# Fitting a nanobody to plant glucose-1-phosphate adenylyltransferase

How does a binder grip a surface where greasy side chains lie among charges and exposed backbone? This site on glucose-1-phosphate adenylyltransferase from green plants poses that problem, with the target's I42, L78 and I79 set near R41, E44 and D76. Covering hydrophobic surface is generally favorable, but polar groups stripped of water need new partners.

The target sequence, possibly a single domain of the enzyme: MGADYYETEADKRFLAAKGSVPIGIGRNSHIKRAIVDKNARIGENVKIINSDNVQEAARETQGYFIKSGIVTVIKDALIPSGTVI

The starting nanobody, 126 residues long: EVQLQASGGGLVQAGGSLRLSCAASGRTSSITVMAWFRQAPGKEREFVTAIEVKGSLTSYTDSVKGRFTISRDNAKNTVYLEMNSLKPEDTAVYYCATVTRTGVFRVTDLGAWDYWGQGTQVTVSS

Backbone model:
Amino acid sequence: MGADYYETEADKRFLAAKGSVPIGIGRNSHIKRAIVDKNARIGENVKIINSDNVQEAARETQGYFIKSGIVTVIKDALIPSGTVI
Amino acid sequence: EVQLQASGGGLVQAGGSLRLSCAASGRTSSITVMAWFRQAPGKEREFVTAIEVKGSLTSYTDSVKGRFTISRDNAKNTVYLEMNSLKPEDTAVYYCATVTRTGVFRVTDLGAWDYWGQGTQVTVSS
């Protein structure tokens, strides 16, 4: 299993425009400085931007964690549409 | 409280199709995600598929992708599982489940699902 790092929305839109839709990430989602497992599922209009600049958070039971300011969404996580992290 | 009624199971030959229904009643406006799980004899209950009620996200376990389709009818508070190209390994009791809260959760965590229906048996013969 692999994980993808997302720096900007442009990378996701580029893949969608070429007919490749990234598995697990819904339309109009903004993901910055985050690692997303290929088996995670992210709804539409999600923002994973760490707006509070949290450096460490142990949320593994919910399906994500933050280490050194980087959000990692782990396998089997479902992030409902409209979620902001 | 939410009550879930699953139906539509039966006996079918390999390669065949079935359609399951899960009707929700009670406080249905609080439902955010609905899902199907299955449990074969001697195995743990496993995630099959999920759908957002007020969004477009669907999720499938790898073994059913391309064969199973989840859909919803929000006017009837019902989700459906259309199962095609059935295999003997799909034999299981199928359960529907819901989440009535917002937030991130792991779909494979059985404790994350707030309400469960009674199961409906699907048996696929070779």

Numbering runs sequentially along each chain and follows no antibody scheme. All structures and binding effects here come from computation, with nothing measured. Every substitution is in the binder, and each variant is compared with the template, meaning the best design up to that point.

## 1. What is the expected binding outcome of L57A?

Probably diminished binding. In CDR2, L57 lies against the target's R41, I42, G43 and L78, whereas alanine only grazes I42 and G43. Binder S59 also stops packing on target R41. A few new contacts elsewhere apparently cannot replace the surface that leucine covers, so L57 stays.

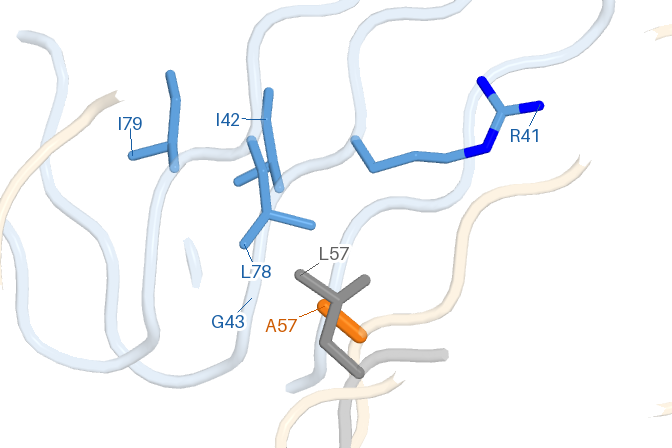
L57A beside target R41, I42, G43 and L78, with the old side chain gray, the new one orange and target residues blue. Throughout, dashed lines are the polar contacts of just the one model drawn; only those that persist from model to model count as bonds in the text.

## 2. Would S59Y+R106L be a step backward for this binder?

No, a predicted step forward. In CDR2, Y59 gives up serine's hydrogen bond to target R41 but still packs there, and it hydrogen-bonds to the target's D76 and N39 backbone. In CDR3, L106 keeps arginine's contacts with target G63 and D76 and adds T61, I74 and A77. Binder T108 loses its hydrogen bond to target D76. Broader packing may explain the gain, though neither substitution can claim it alone. Both enter the template.

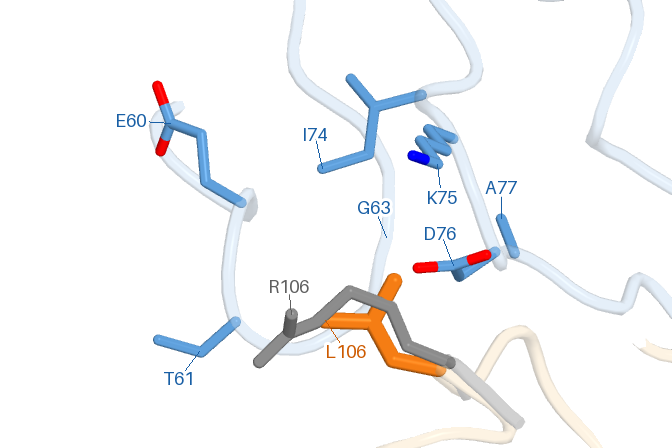
R106L among target T61, G63, I74, D76 and A77.

## 3. Is there any binding benefit from T32V+Y59Q?

Yes, a predicted benefit. In CDR1, T32 has no steady contact, while valine settles against target P80, a natural hydrophobic partner. Q59 keeps tyrosine's hydrogen bond to the target's N39 backbone and its packing on R41, but lets go of D76. The credit cannot be divided, and both substitutions are carried forward.

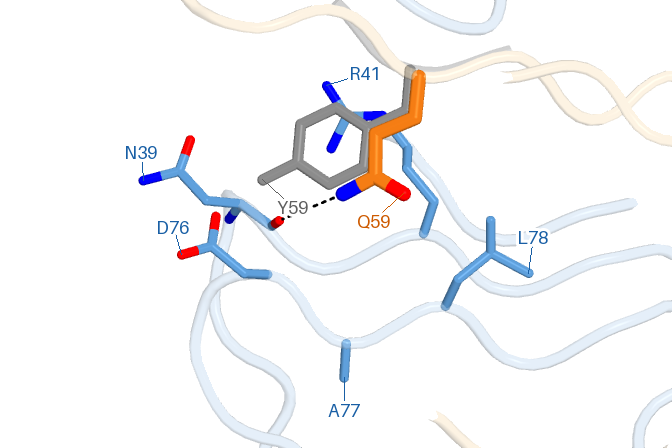
Y59Q near target N39, R41 and D76.

## 4. In which direction does V104L push binding?

Downward, by prediction. In CDR3, V104 packs against target G63, Y64, I79 and I85. Leucine keeps the last three and trades G63 for Q62 and T83. Meanwhile binder F105 loses its backbone hydrogen bond to target Q62, and binder V32 and L106 slip off target P80 and D76, respectively. The extra bulk may unsettle its neighbors, and the template is unchanged.

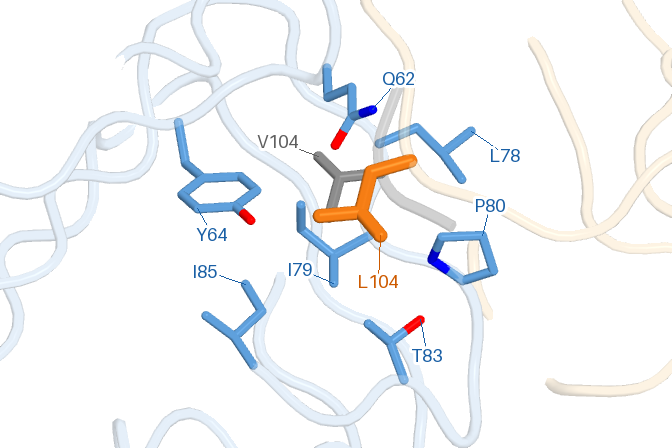
V104L among target Q62, Y64, I79, T83 and I85.

## 5. What is the expected binding outcome of S56A?

Probably unchanged binding. The hydroxyl of S56 in CDR2 hydrogen-bonds to target E44, which alanine merely brushes. That bond seems worth little, perhaps because water serves the glutamate equally well. The template keeps serine.

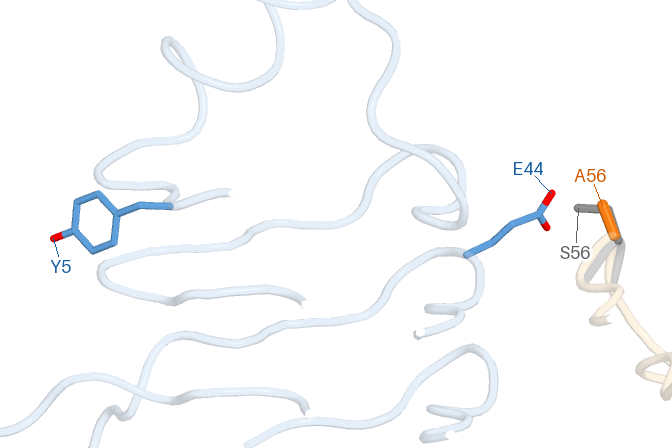
S56A near target Y5 and E44.

## 6. Would L57F+F105R be a step backward?

Yes, predicted binding worsens sharply. F57 touches the same target residues as leucine. In CDR3, R105 keeps the backbone hydrogen bonds to target Q62 and L78 but loses phenylalanine's packing on L78. A charged group is a poor cover for that leucine, yet this pair cannot show which substitution does the damage. Neither is kept.

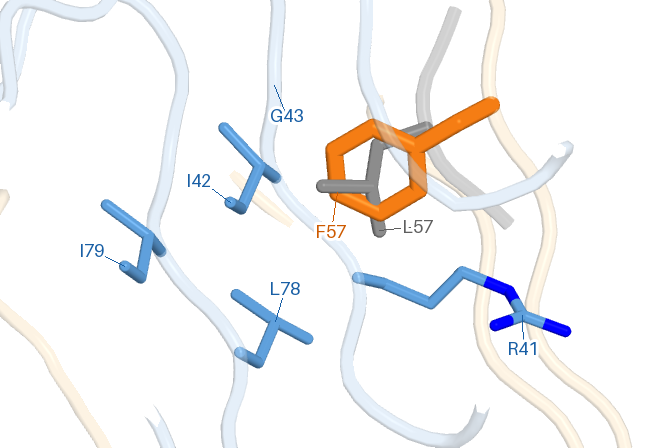
L57F against target R41, I42, G43 and L78.

## 7. Does V33I+F105I bring any binding benefit?

None; the pair is a predicted liability. I33 in CDR1 packs on target L78 just as valine does. I105 keeps its backbone hydrogen bond to target L78 but loses both the packing there and the bond to Q62, while binder L106 leaves target A77. Hydrophobic character alone may not replace the ring, although V33I could share the blame. The template stands.

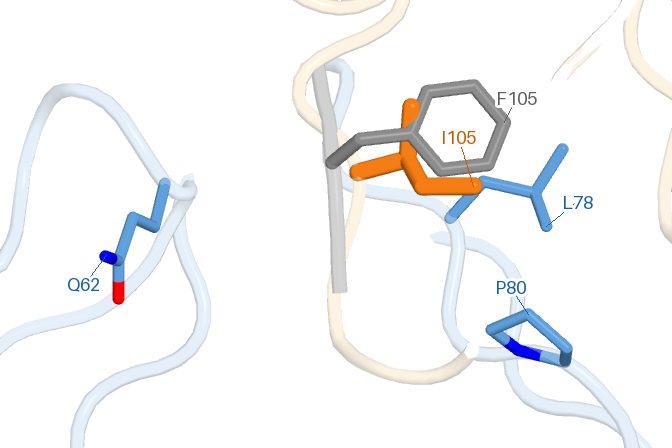
F105I near target Q62, L78 and P80.

## 8. In which direction does L57W+D109W push binding?

Steeply downward in the prediction. Tryptophans replace the well-packed L57 and CDR3's D109, which only skims target T61. No reliable bound arrangement emerges, so there are no new contacts to interpret, and the pair is dropped.

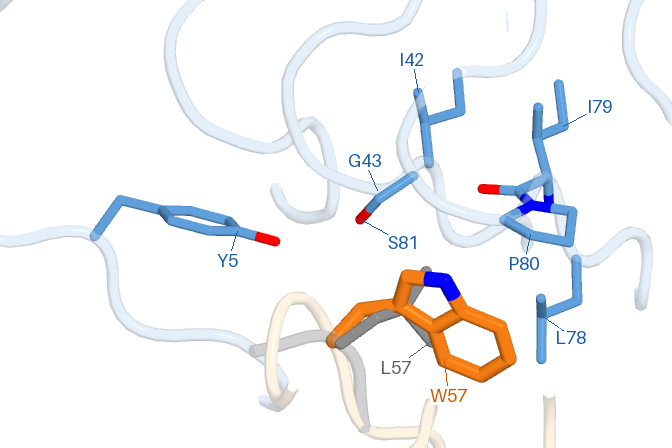
L57W near target I42, G43 and L78, with the variant laid onto the template's pose.

## 9. What is the expected binding outcome of L57Y?

Probably much diminished binding. Tyrosine leaves leucine's patch for the target's G24, I25 and G26, hydrogen-bonding to the backbone of the last two. The move suggests that the original spot accommodates this ring poorly, and the new bonds do not appear to compensate. Leucine remains.

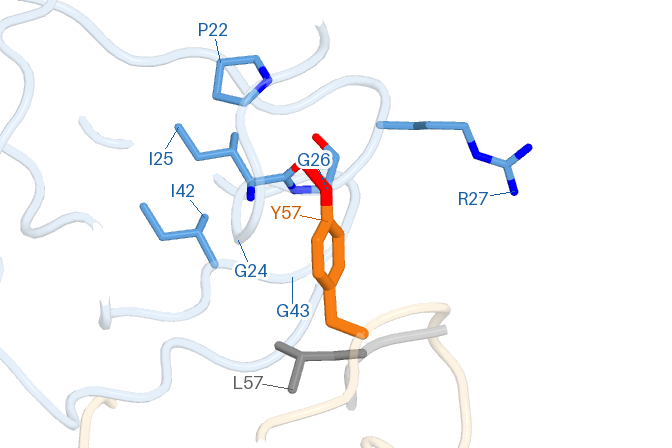
L57Y with target G24, I25, G26, I42 and G43.

## 10. Would D109E be a step backward?

No, the prediction is more like standing still. Aspartate scarcely reaches target T61, and glutamate has no lasting contact. Keeping the charge while adding one carbon seems harmless at this fringe position. The template retains D109.

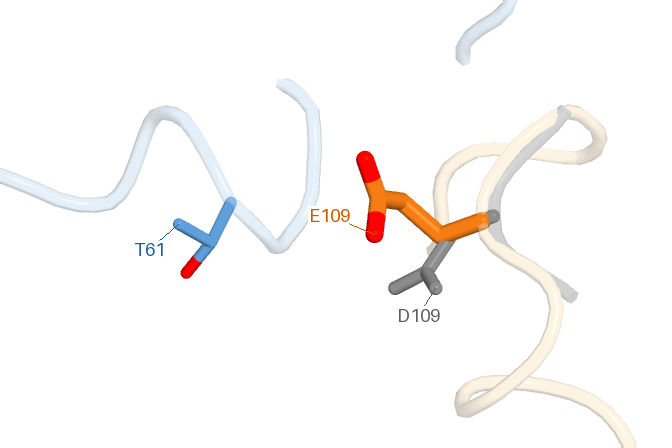
D109E near target T61.

## 11. Is there any binding benefit from E52M+G103D?

None; it is predicted to be a severe liability. In CDR2, E52 packs on target S81 and hydrogen-bonds to its side chain and backbone, a role methionine is ill-equipped to fill. G103D adds a charge where CDR3 brushes target L78, P80 and T83. Either could be harmful, but the variant has no trustworthy pose to examine and is set aside.

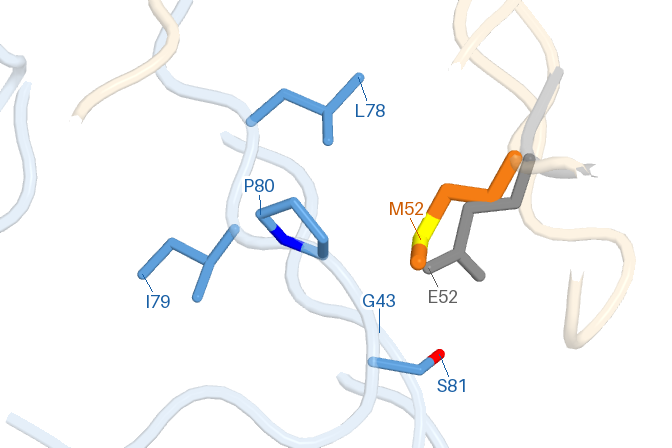
E52M near target P80 and S81, with the variant laid onto the template's pose.

## 12. In which direction does D109W push binding?

Far downward, as modelled, and no dependable pose is found. This substitution is therefore damaging enough by itself to account for variant 8, leaving the effect of L57W unknown. Aspartate's faint contact with target T61 does not explain the loss. Since glutamate is tolerated, the loop may need an acidic or less bulky residue here. D109 stays.

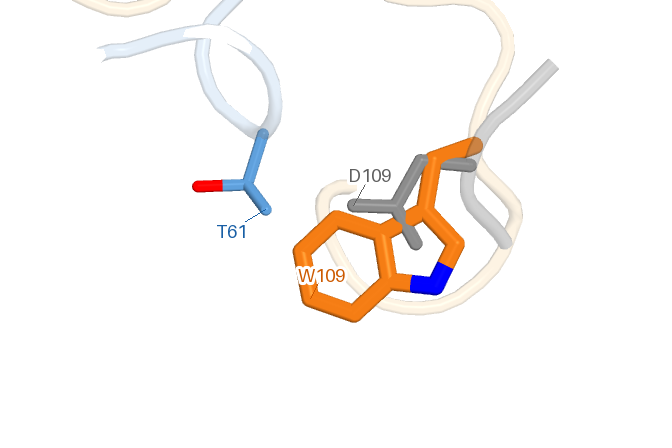
D109W near target T61, with the variant laid onto the template's pose.

## 13. What is the expected binding outcome of L57F?

Probably much weaker binding. Phenylalanine still packs on target R41, I42, G43 and L78, and the backbone of binder T58 even gains a hydrogen bond to target R41. The contacts do not explain the drop, though a flat ring may fit less well than branched leucine. L57F could thus account for variant 6 without F105R, and it is not adopted.

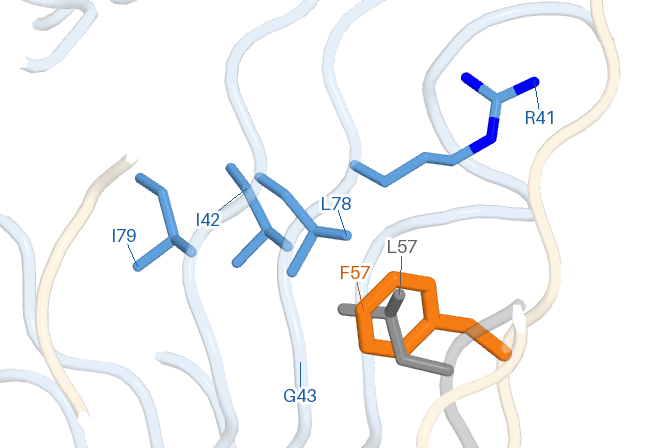
L57F beside target R41, I42, G43, L78 and I79.

## 14. Would E52P+G103R be a step backward?

Yes, modelled binding worsens greatly. Proline loses all of E52's contacts with target S81, while R103 only grazes target L78 and P80. The binder shifts, breaking its S56 hydrogen bond to target E44 and pulling its L57 off target R41 and I42. Either substitution might displace CDR2 in this way, and neither is carried forward.

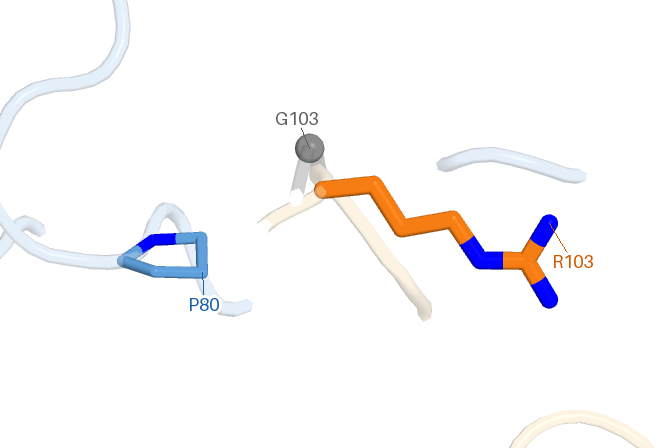
G103R near target P80.

## 15. Does E52Q+T58Y offer any binding benefit?

None; the predicted cost is large. Q52 retains both hydrogen bonds to target S81 and loses only the packing there. In CDR2, Y58 makes as little contact with target R41 as threonine does. Such small differences do not explain the result, which might reflect the lost charge or the added ring. The template holds.

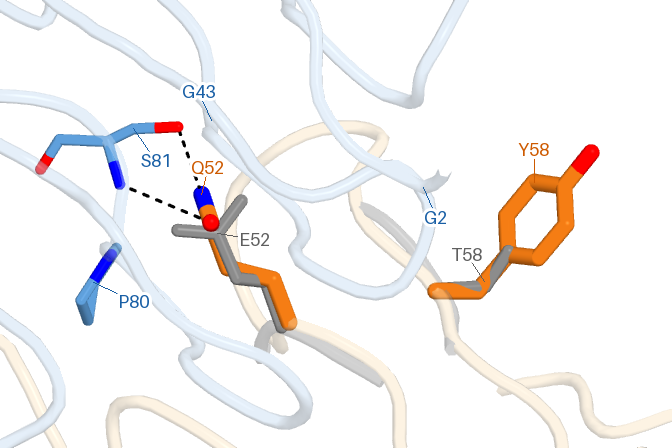
E52Q+T58Y with target G43, P80 and S81.

## 16. In which direction does S56Q+L106P push binding?

Sharply downward, by computation, with no credible pose. Glutamine lengthens the binder's contact residue for target E44, while proline replaces a leucine that packs on target T61, G63, I74, D76 and A77. Proline might also distort CDR3 between F105 and V107, which both bond to the target's backbone. The two effects cannot be separated, and the pair is discarded.

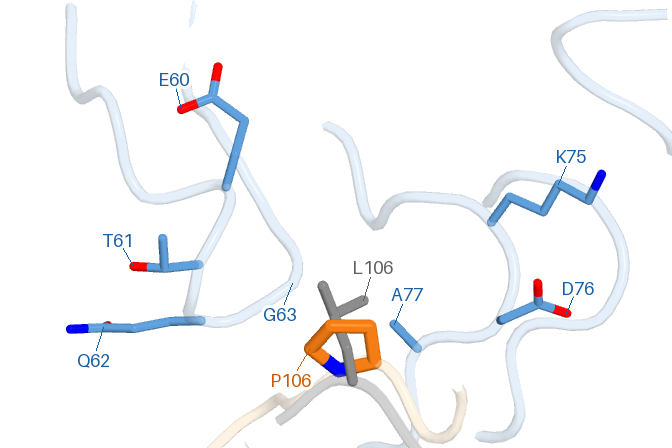
L106P near target T61, G63, D76 and A77, drawn from an uncertain model.

## 17. What is the expected binding outcome of Q59G?

Probably diminished binding. Glycine loses the hydrogen bond to the target's N39 backbone and hardly meets R41. The position appears to benefit from a polar side chain long enough to do both jobs, as glutamine and tyrosine are. Q59 stays.

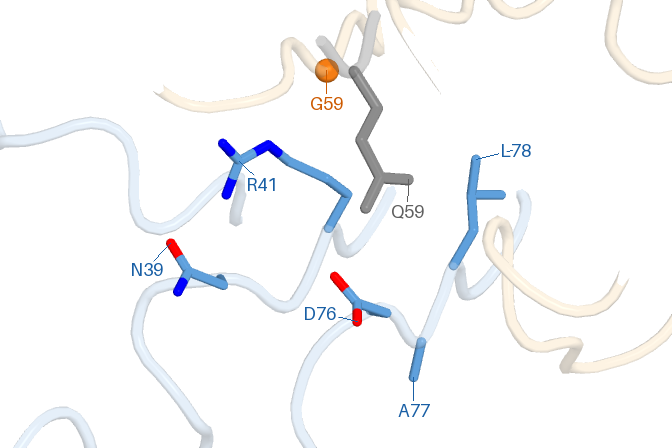
Q59G near target N39, R41 and A77.

## 18. Would L106Y+T108Q be a step backward?

Yes, predicted binding falls a long way. Both substitutions enlarge CDR3 residues that rest on target D76. Crowding is plausible, but without a convincing bound structure, neither the cause nor the responsible substitution is clear. Neither enters the template.

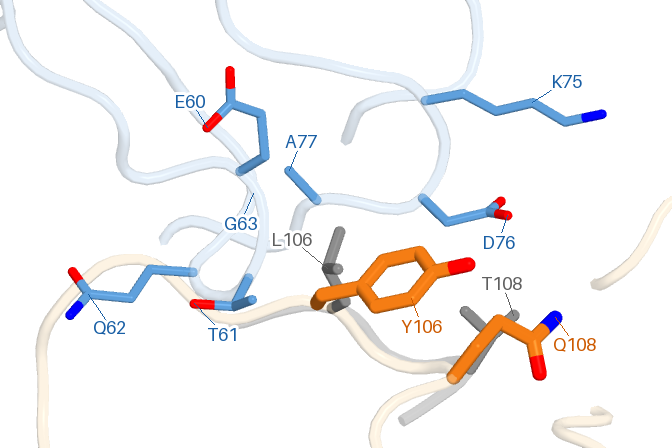
L106Y+T108Q near target T61, G63, K75, D76 and A77.

## 19. Is there any binding benefit from V104S?

Yes, a predicted benefit. Serine gives up valine's packing on target G63, Y64 and I85, keeps I79, and hydrogen-bonds to the Q62 backbone. Binder Q59 gains a bond to the target's A77 backbone, while binder V32 leaves target P80 and binder L106 leaves target T61 and D76. Taken with V104L, this suggests that a small hydrogen-bonding residue suits the spot better than hydrophobic bulk. V104S is kept.

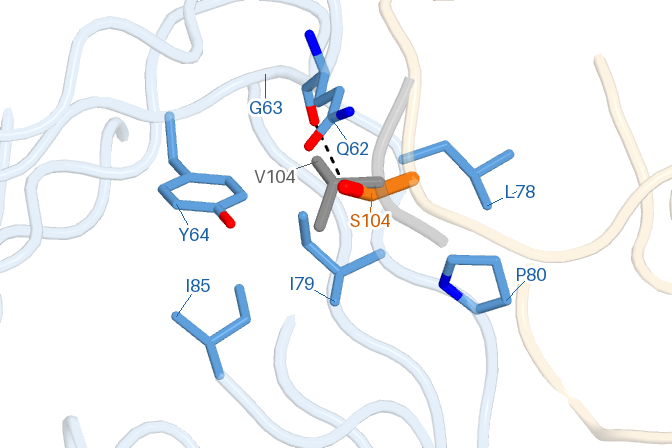
V104S among target Q62, G63, Y64, I79 and I85.

## Which design comes out best?

Variant 19 does, carrying T32V+S59Q+V104S+R106L relative to the start. It is predicted to bind far better than the starting nanobody, and its interface is modelled with confidence.

Its sequence: EVQLQASGGGLVQAGGSLRLSCAASGRTSSIVVMAWFRQAPGKEREFVTAIEVKGSLTQYTDSVKGRFTISRDNAKNTVYLEMNSLKPEDTAVYYCATVTRTGSFLVTDLGAWDYWGQGTQVTVSS

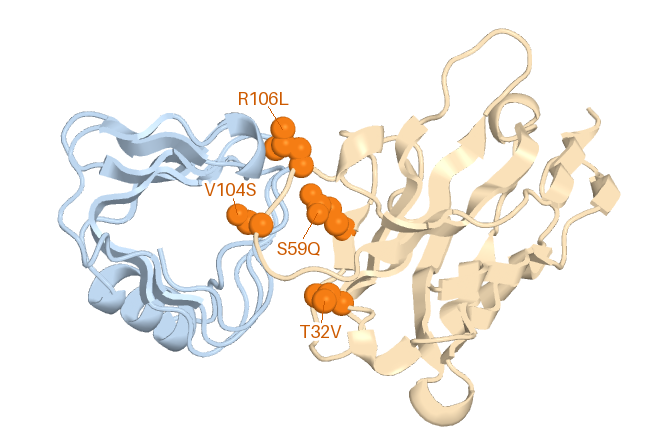
The final complex, with the target pale blue, the binder pale orange and side chains that differ from the start as orange spheres.

## What does this target want from a binder?

The predictions favor a hydrophobic cover for target L78, supplied by binder V33, L57, F105 and V107. The backbones of binder F105 and V107 also hydrogen-bond to the backbones of target L78 and D76, respectively. Leucine is the preferred residue tried at binder position 57. Binder L106 packs on target G63, I74 and A77, though its benefit is seen only alongside S59Y.

Around this core, the predictions favor polar side chains that reach the target's backbone: binder Q59 for N39 and A77, and the small binder S104 for Q62. Binder E52, bonded to target S81, is best retained, although every unfavorable replacement comes with a second substitution. Binder position 56 tolerates alanine, and 109 accepts either acid.

The substitutions to avoid on this computed evidence are alanine, phenylalanine or tyrosine at binder position 57, glycine at 59, leucine at 104 and tryptophan at 109. Pairs that alter G103 or F105, or replace L106 with proline or tyrosine, also call for caution. Overall, the models appear to reward fitted shape and well-placed backbone hydrogen bonds more than added bulk.